Computed single-residue and grouped substitutions in a nanobody against the copper chaperone PCu(A)C from Vitreoscilla

Target, copper chaperone PCu(A)C: MLKKWMAAAVLVAISASAQAQVVADAAWSRMTAATAPTGVVFMQLHNTGKEADALVSATTPVAKKVELHNHIHDNGVMRMRQVAQIEVAAEGHVTLQPGGLHVMLMGLKQPLKLQQTFPLVLKYASGRSQTVTVTVNNGEGMVSTHQKNGAHSQNEHHNHH
Starting nanobody, numbered sequentially along the chain: QVKLQESGGGLVQPGGSLRLSCASSVPLNSDFVMGWYRQAPGKQRELVAGIDFSGSTRYADSVKGRFTISRDDAKNTVFLQMNSLTTEDTAVYYCNAEDILAPRVKEYWGQGTQVTVSS

Here is the predicted structure of the unmutated complex.
Amino acid sequence: MLKKWMAAAVLVAISASAQAQVVADAAWSRMTAATAPTGVVFMQLHNTGKEADALVSATTPVAKKVELHNHIHDNGVMRMRQVAQIEVAAEGHVTLQPGGLHVMLMGLKQPLKLQQTFPLVLKYASGRSQTVTVTVNNGEGMVSTHQKNGAHSQNEHHNHH
Amino acid sequence: QVKLQESGGGLVQPGGSLRLSCASSVPLNSDFVMGWYRQAPGKQRELVAGIDFSGSTRYADSVKGRFTISRDDAKNTVFLQMNSLTTEDTAVYYCNAEDILAPRVKEYWGQGTQVTVSS
Repeated sequence: MLKKWMAAAVLVAISASAQAQVVADAAWSRMTAATAPTGVVFMQLHNTGKEADALVSATTPVAKKVELHNHIHDNGVMRMRQVAQIEVAAEGHVTLQPGGLHVMLMGLKQPLKLQQTFPLVLKYASGRSQTVTVTVNNGEGMVSTHQKNGAHSQNEHHNHH
Repeated sequence: QVKLQESGGGLVQPGGSLRLSCASSVPLNSDFVMGWYRQAPGKQRELVAGIDFSGSTRYADSVKGRFTISRDDAKNTVFLQMNSLTTEDTAVYYCNAEDILAPRVKEYWGQGTQVTVSS
């Protein structure tokens, strides 16, 4: 009887349509001096979706509190200012980097050590969450990723004026 | 350039108290963690205490409950109140500032102030 095995192969492709579109990667922190109760995290935020979203909060087991901050210049001195969120435009990206937007880790339980890794849970305005792995380095290993040492040089070799 | 100047060191009897001060040549801001280290003769420099812009602190186990770090941003000054001193607290004390948002570790040091705990 054909009816016995006509359990429809319903393609359960339902799950993919609900995915939030902002993805964080390249998350890094600099090692801290032994005195430091505070750390910072830098990363890339990419929005591949057609609607804007925003990073609104984060948590991590290595710190008591996490805040989102930006820099401002005030009379030749850089000052941090807390921000409520970091918006990422539809199909846009935002870079968190030294001298700009960053994630502050307040009340570090222990100083951050070279080669340490730790989780950071990101919460978006859309209601989506993402856990990233933060890598602790000596401050130079991740900054070069933005510049991609060959990218600017090689782009100029074929677009000569 | 940040310049740090310690003061308040001296000779004190065991059980006594001292207050160290560290004046900054520039306004203290939210980018700096301020702190104290010490170095006894023949020993490595060690953490004593640190404080950030929010007032969050960190202490070495050996000084917890006896030492208190504080900062006064209006005076560009960090303090270390040292109580119940013992001979093991004898050292040169160094003020330290770390710029936590610099892309590389960047620390500034004072020249140090001597603390001597002796009968």

No binding was measured for anything described here; the structures and the outcomes alike are computed predictions.

1. The first candidate carried three CDR3 substitutions, P103I, R104K and E107D, written P103->I, R104->K and E107->D. It was inferior to the starting design by the score, so the starting design remained the current lead. There, the binder's R104 made a backbone hydrogen bond to target R30, while P103 and E107 had only marginal contacts, P103 near R30, P98, N138 and G139, and E107 near A33. The candidate's model was too uncertain for its contacts to be read, and the three effects cannot be separated.

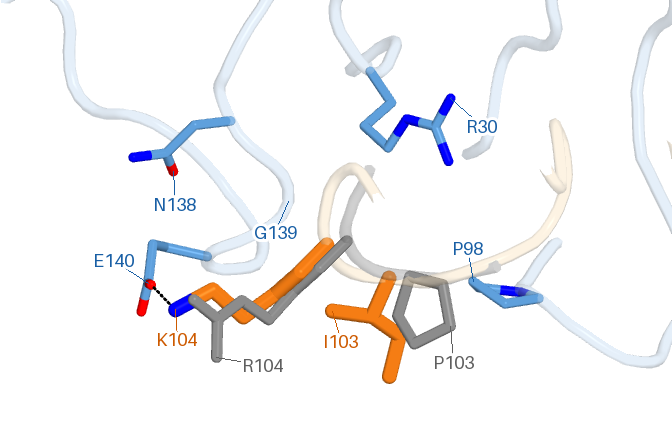
Close-up of P103->I and R104->K beside target residues R30, P98, N138, G139 and E140, with the old side chains gray, the new ones orange and the target blue. In every panel, a dashed line is a polar contact in that particular model; the discussion ignores those that don't recur across predictions.

2. The next candidate tested I100->V, also in CDR3. By the score it was level with the current lead, which was kept. I100 had lain against target T38 and M104; V100 made only slight contact with R30, T38 and V40. Valine is smaller but still nonpolar, which may be why so little changed.

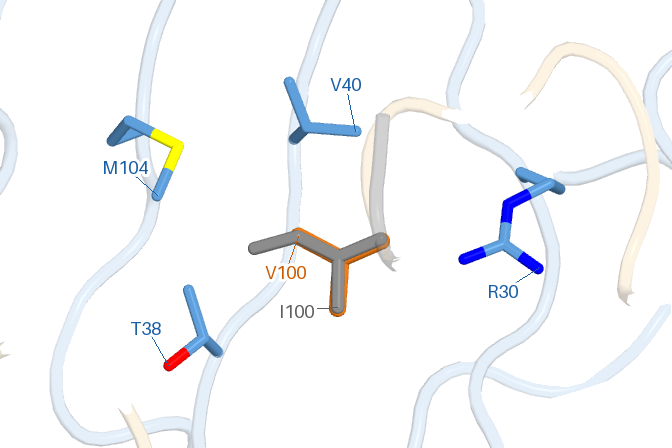
Close-up of I100->V with target residues R30, T38, V40 and M104.

3. G35->P in CDR1, G50->L in CDR2 and L101->G in CDR3 were combined in one candidate. The modelled interface deteriorated, and none of the three was carried forward. In the current lead, G35 and G50 each grazed target T35, whereas L101 sat against V40, H71, M80 and H102. Glycine has no side chain to replace that nonpolar contact, a probable part of the loss, but the candidate gave no reliable interface and the shares of the three remain unknown.

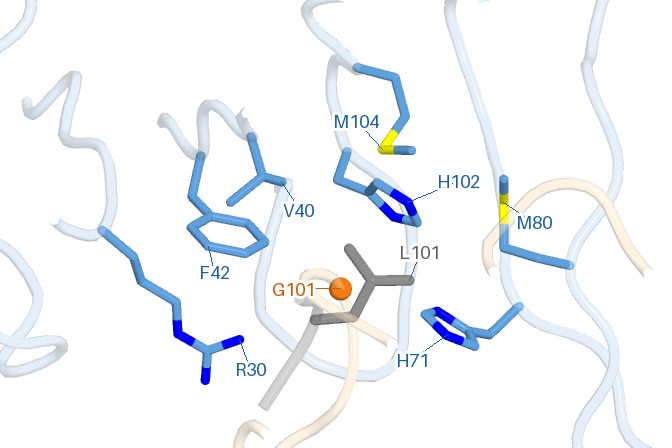
Close-up of L101->G with target residues R30, V40, F42, H71, M80, H102 and M104.

4. G50->R was then tried alone in CDR2. This candidate was inferior by the score and was set aside. G50 had only a light contact with target T35, and no trustworthy contacts could be assigned to R50. The likeliest reason is size: arginine puts a long side chain where the current lead had none.

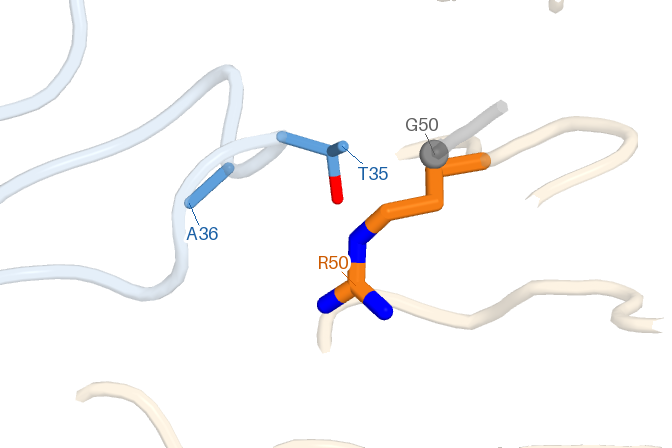
Close-up of G50->R with target residues T35 and A36.

5. The following candidate replaced an acidic CDR2 residue with a nonpolar one, D52->L. It was far inferior by the score, and D52 was retained. D52 had rested against target P37 and formed a hydrogen bond to T38. Leucine's side chain cannot hydrogen bond, so the loss of that polar partner probably contributed; the interface of the variant was itself not predicted with confidence.

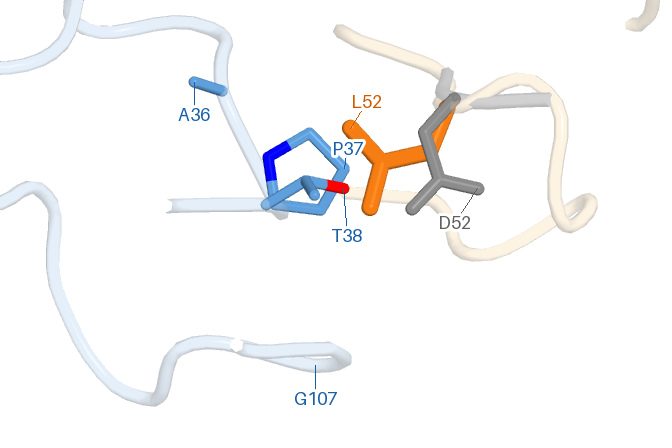
Close-up of D52->L, laid onto the earlier design's pose, with target residues A36, P37, T38 and G107.

6. R58->E reversed the charge of another CDR2 residue. The modelled interface deteriorated severely, and the current lead stood. R58 had reached the target's backbone at A36 and L108 through side-chain hydrogen bonds and had also touched T35, Q110 and P111. None of this could be confirmed for E58. A shorter, negatively charged side chain was presumably a poor substitute for arginine here.

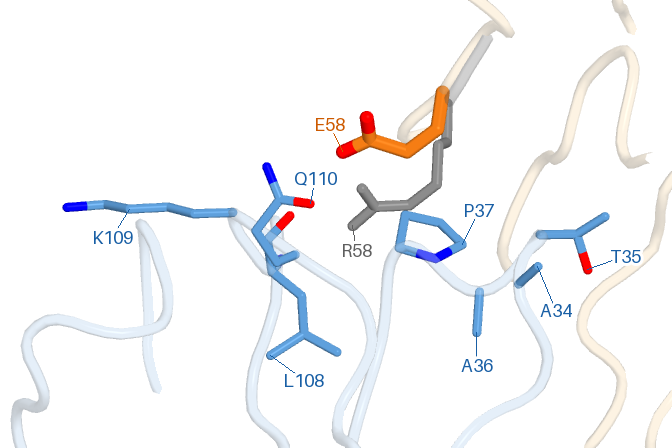
Close-up of R58->E, laid onto the earlier design's pose, with target residues A34, T35, A36, P37, L108, K109 and Q110.

7. With G50->D, the CDR2 glycine received a small acidic side chain. The candidate was inferior by the score and was not adopted. The starting contact was again the faint one with target T35, and the model of D50 offered no dependable replacement. Since arginine and aspartate carry opposite charges and both did worse, added bulk is a better suspect than charge.

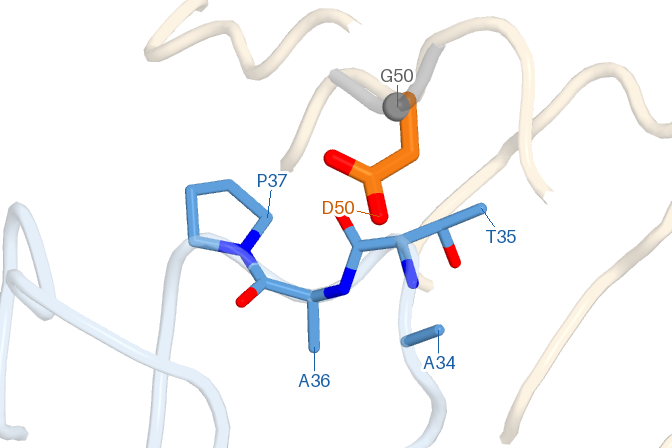
Close-up of G50->D, laid onto the earlier design's pose, with target residues A34, T35, A36 and P37.

8. One candidate joined N29->K in CDR1 to T57->S and R58->P in CDR2. It proved far inferior by the score, leaving the current lead in place. N29 had brushed target M78 and R79, and T57 had brushed P37, while R58 held its hydrogen bonds to the backbone of A36 and L108. Proline cannot supply such side-chain bonds. That loss is a plausible contributor, although the three substitutions were not separated and no firm interface was predicted.

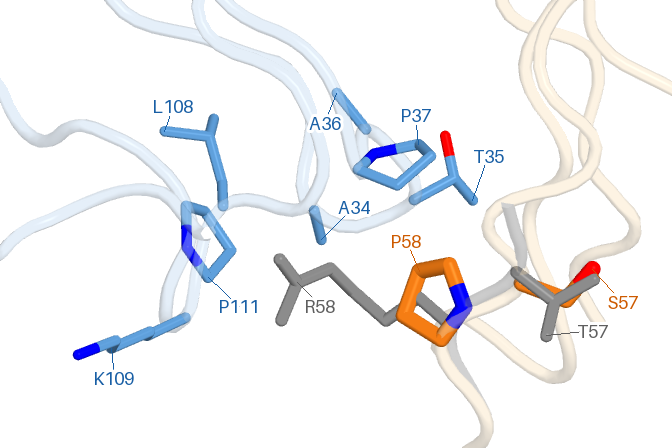
Close-up of R58->P and T57->S, laid onto the earlier design's pose, with target residues A34, T35, A36, P37, L108, K109 and P111.

9. L101->N placed a polar side chain in the middle of CDR3. The score showed no real difference, and L101 stayed. The leucine's contacts with target V40, H71, M80 and H102 gave way to hydrogen bonds with H71 and the backbone of G99, plus contact with H71 and P98. Elsewhere, the binder's F53 no longer touched M106. The new polar bonds may have offset the lost nonpolar contact.

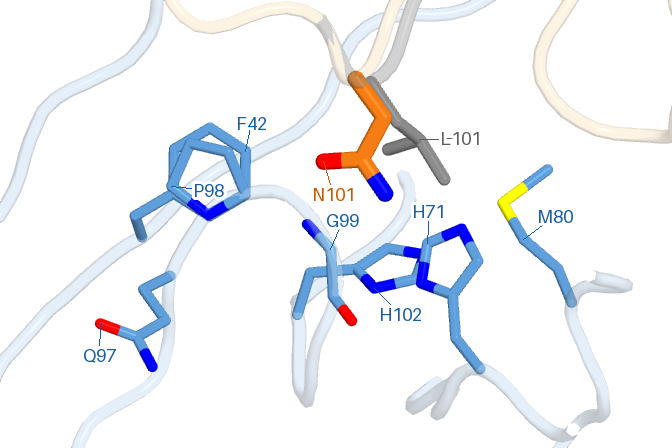
Close-up of L101->N with target residues F42, H71, M80, Q97, P98, G99 and H102.

10. E98->D shortened an acidic CDR3 side chain. This candidate was superior by the score and became the current lead, with D98 carried forward. Both residues formed a salt bridge with target R30 and touched A33, but D98 lacked the hydrogen bond E98 had made to the A33 backbone. Retaining the negative charge opposite R30 fits the chemistry; the listed contacts do not explain why the shorter acid was better.

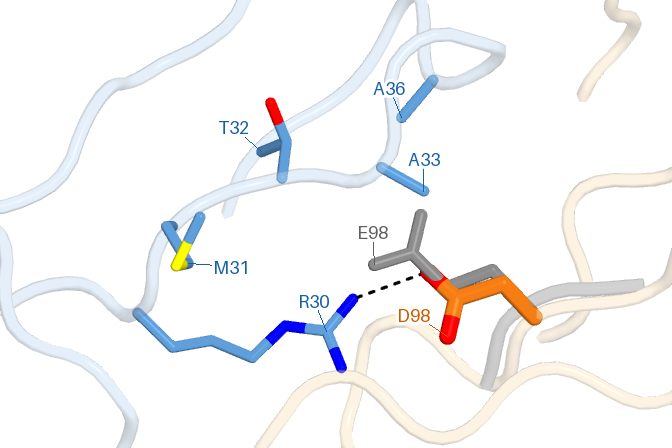
Close-up of E98->D with target residues R30, M31, T32, A33 and A36.

11. Against this new lead, a candidate combined N29->L in CDR1, R58->T in CDR2 and R104->Y in CDR3. It was far inferior by the score and was rejected. L29 had no steady target contact, and T58 touched P37 but lost R58's hydrogen bonds to the backbone of A36 and L108. Y104 kept the backbone hydrogen bond to R30. The binder also shifted on the target, and S30 lost its bond to the M80 backbone. Threonine's shorter side chain may have mattered, but the grouping leaves this open.

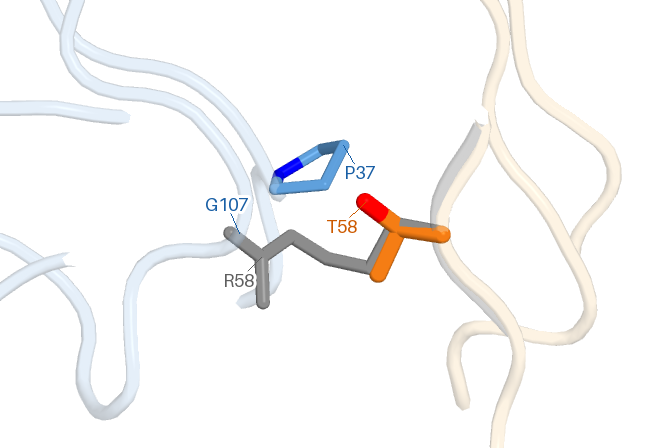
Close-up of R58->T, with the old binder laid onto the new pose, beside target residues P37 and G107.

12. I100->S introduced a small polar residue in CDR3. The modelled interface deteriorated, and I100 was kept. Its contacts with target T38 and M104 were reduced to faint ones with R30, V40 and M80, and the S30 hydrogen bond to the M80 backbone disappeared. Because valine had been tolerated here, the loss of nonpolar character is a reasonable explanation.

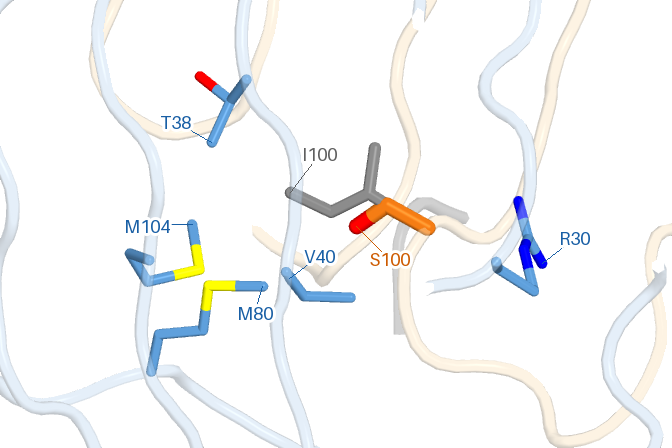
Close-up of I100->S with target residues R30, T38, V40, M80 and M104.

13. V105->L enlarged a nonpolar side chain near the end of CDR3. The candidate was superior by the score, so L105 joined D98 in the current lead. V105 had sat against target R30 and M31; L105 kept both contacts, added A33 and gained a backbone hydrogen bond to N138. The larger nonpolar side chain probably accounts for the wider contact.

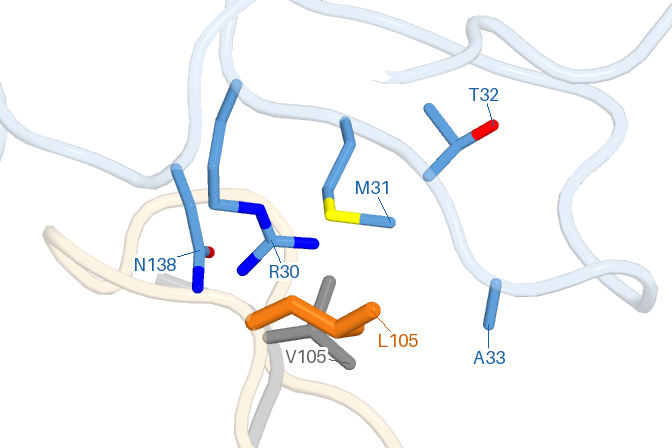
Close-up of V105->L with target residues R30, M31, T32, A33 and N138.

14. In the next candidate, L101->Y put an aromatic residue with a hydroxyl group in CDR3. It was inferior by the score, and L101 remained. Yet Y101 kept the leucine's contacts with target V40, H71, M80 and H102, and added M104 and a hydrogen bond to H102. The binder's D31 lost contact with M80, and I100 with T38. On balance, the contacts do not explain the poorer result.

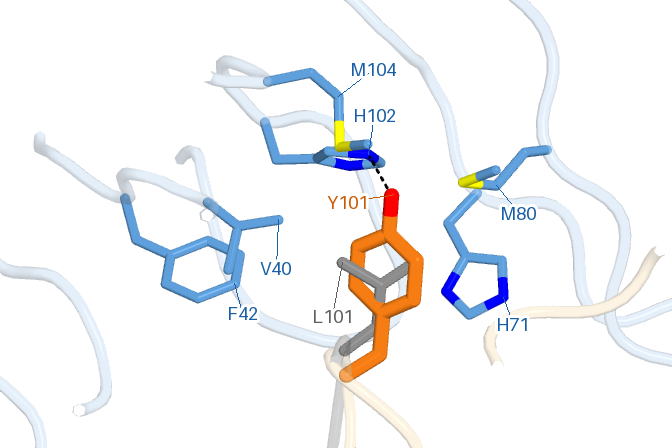
Close-up of L101->Y with target residues V40, F42, H71, M80, H102 and M104.

15. Three CDR3 substitutions came together in L101->F, P103->L and R104->K. The modelled interface improved, and all three entered the current lead. F101 held the leucine's contacts and added target F42. L103 lay against W28 and formed a backbone-to-backbone hydrogen bond with G139, where P103 had made only light contacts. K104 touched N138 and G139 but lost R104's hydrogen bonds to R30 and the N138 backbone. Greater nonpolar contact may have helped, though no single substitution can be credited.

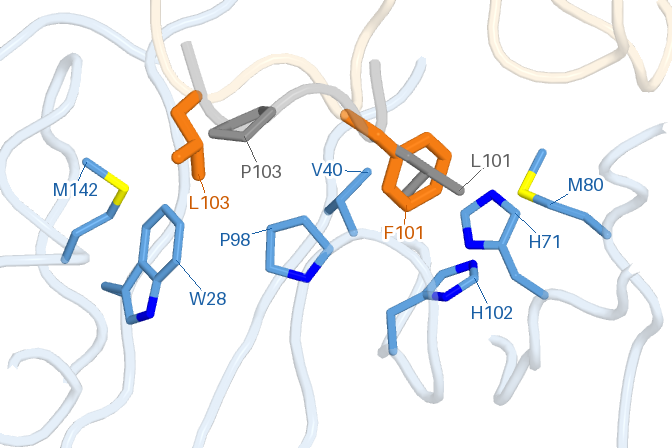
Close-up of L101->F and P103->L with target residues W28, V40, H71, M80, P98, H102 and M142.

16. L105->S then replaced the leucine carried forward earlier. The candidate was far inferior by the score, and L105 was retained. S105 only skimmed target R30, losing M31, A33 and the backbone hydrogen bond to N138. L103 also lost its bond with G139, while R58 gained contacts with T35, Q110 and P111 that did not rescue the score. A small polar side chain seems a poor replacement for a nonpolar one here.

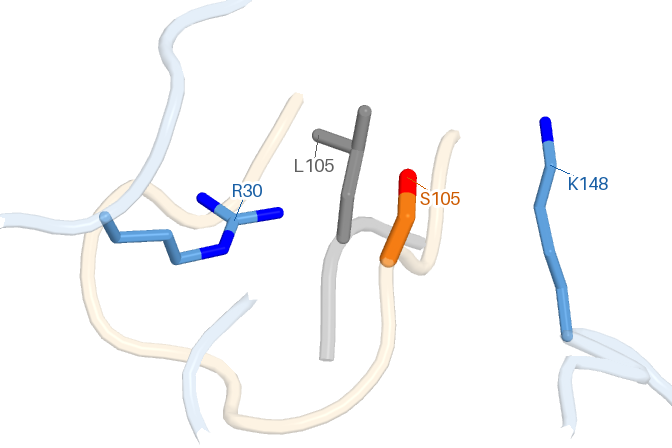
Close-up of L105->S, with the old binder laid onto the new pose, beside target residues R30 and K148.

17. F101->G removed the aromatic side chain from CDR3. By the score the result was inferior, and F101 stayed. The phenylalanine's contacts with target V40, F42, H71, M80 and H102 shrank to slight ones with H71, M80, P98 and G99. Hydrogen bonds made by S30, A102 and L103 were lost as well. The missing nonpolar bulk is the simplest explanation.

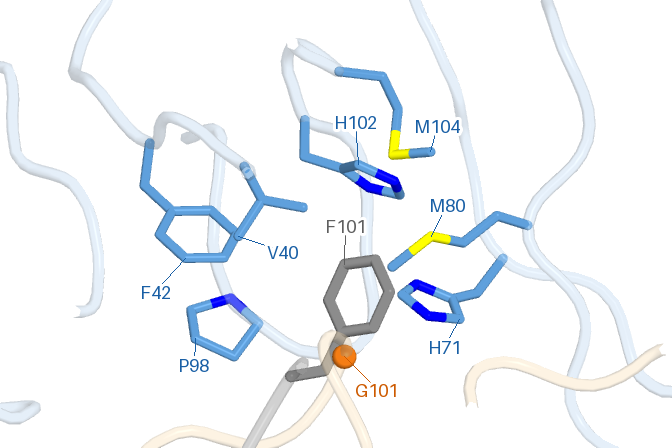
Close-up of F101->G with target residues V40, F42, H71, M80, P98, H102 and M104.

18. T57->F placed a large aromatic residue in CDR2. The candidate was level with the current lead by the score and was not carried forward. T57 and F57 alike made only a glancing contact with target P37, which suits the unchanged result. The S30 hydrogen bond to the M80 backbone was lost without a clear penalty.

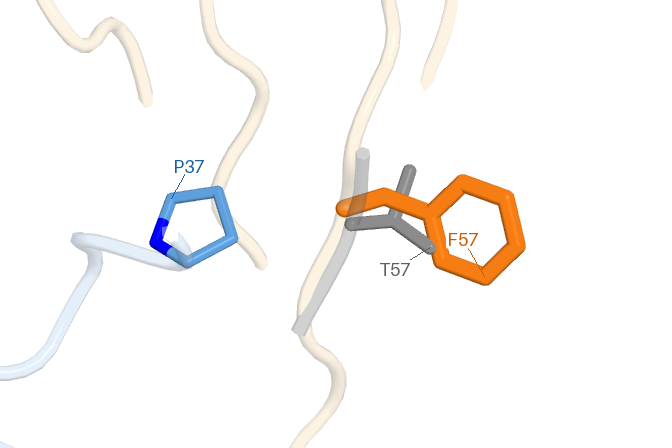
Close-up of T57->F with target residue P37.

The best design overall was therefore the one carrying E98->D, V105->L, L101->F, P103->L and R104->K, and it was far superior to the starting design by the score.

Final design: QVKLQESGGGLVQPGGSLRLSCASSVPLNSDFVMGWYRQAPGKQRELVAGIDFSGSTRYADSVKGRFTISRDDAKNTVFLQMNSLTTEDTAVYYCNADDIFALKLKEYWGQGTQVTVSS

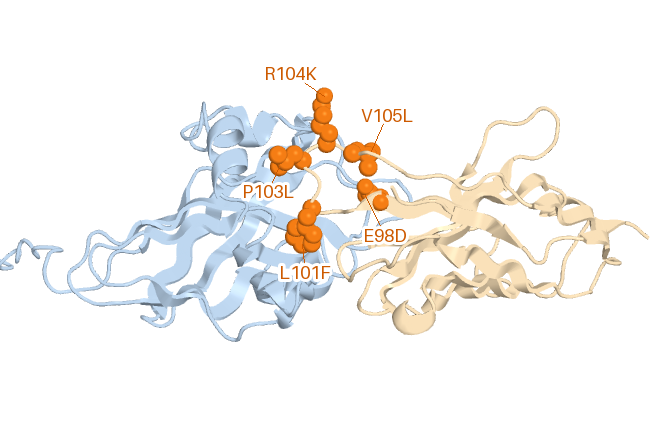
The whole final complex, with the target pale blue, the binder pale orange and the side chains that differ from the start shown as orange spheres.

The predictions favor a binder that combines polar anchors in CDR2 with a largely nonpolar CDR3. In CDR2, R58 should be kept for its hydrogen bonds to the target backbone at A36 and L108: every candidate that replaced it was far inferior, although only glutamate was tested alone. D52 should remain able to hydrogen bond to T38, and G50 is best left without a side chain. Position 57 appears more permissive.

In CDR3, an acid at 98 suits target R30, with aspartate preferred over glutamate. Position 105 favors leucine over valine and disfavors serine. Position 100 accepts isoleucine or valine, but not serine. At 101, glycine is best avoided; phenylalanine was favored only alongside L103 and K104, asparagine matched leucine, and tyrosine was worse, so neither nonpolar character nor aromaticity is a complete rule. The value of L103 and K104 individually remains unresolved, and K104 also occurred in an inferior group. S30, D31 and F53 contact the target in the final model but were never substituted, so their importance is untested.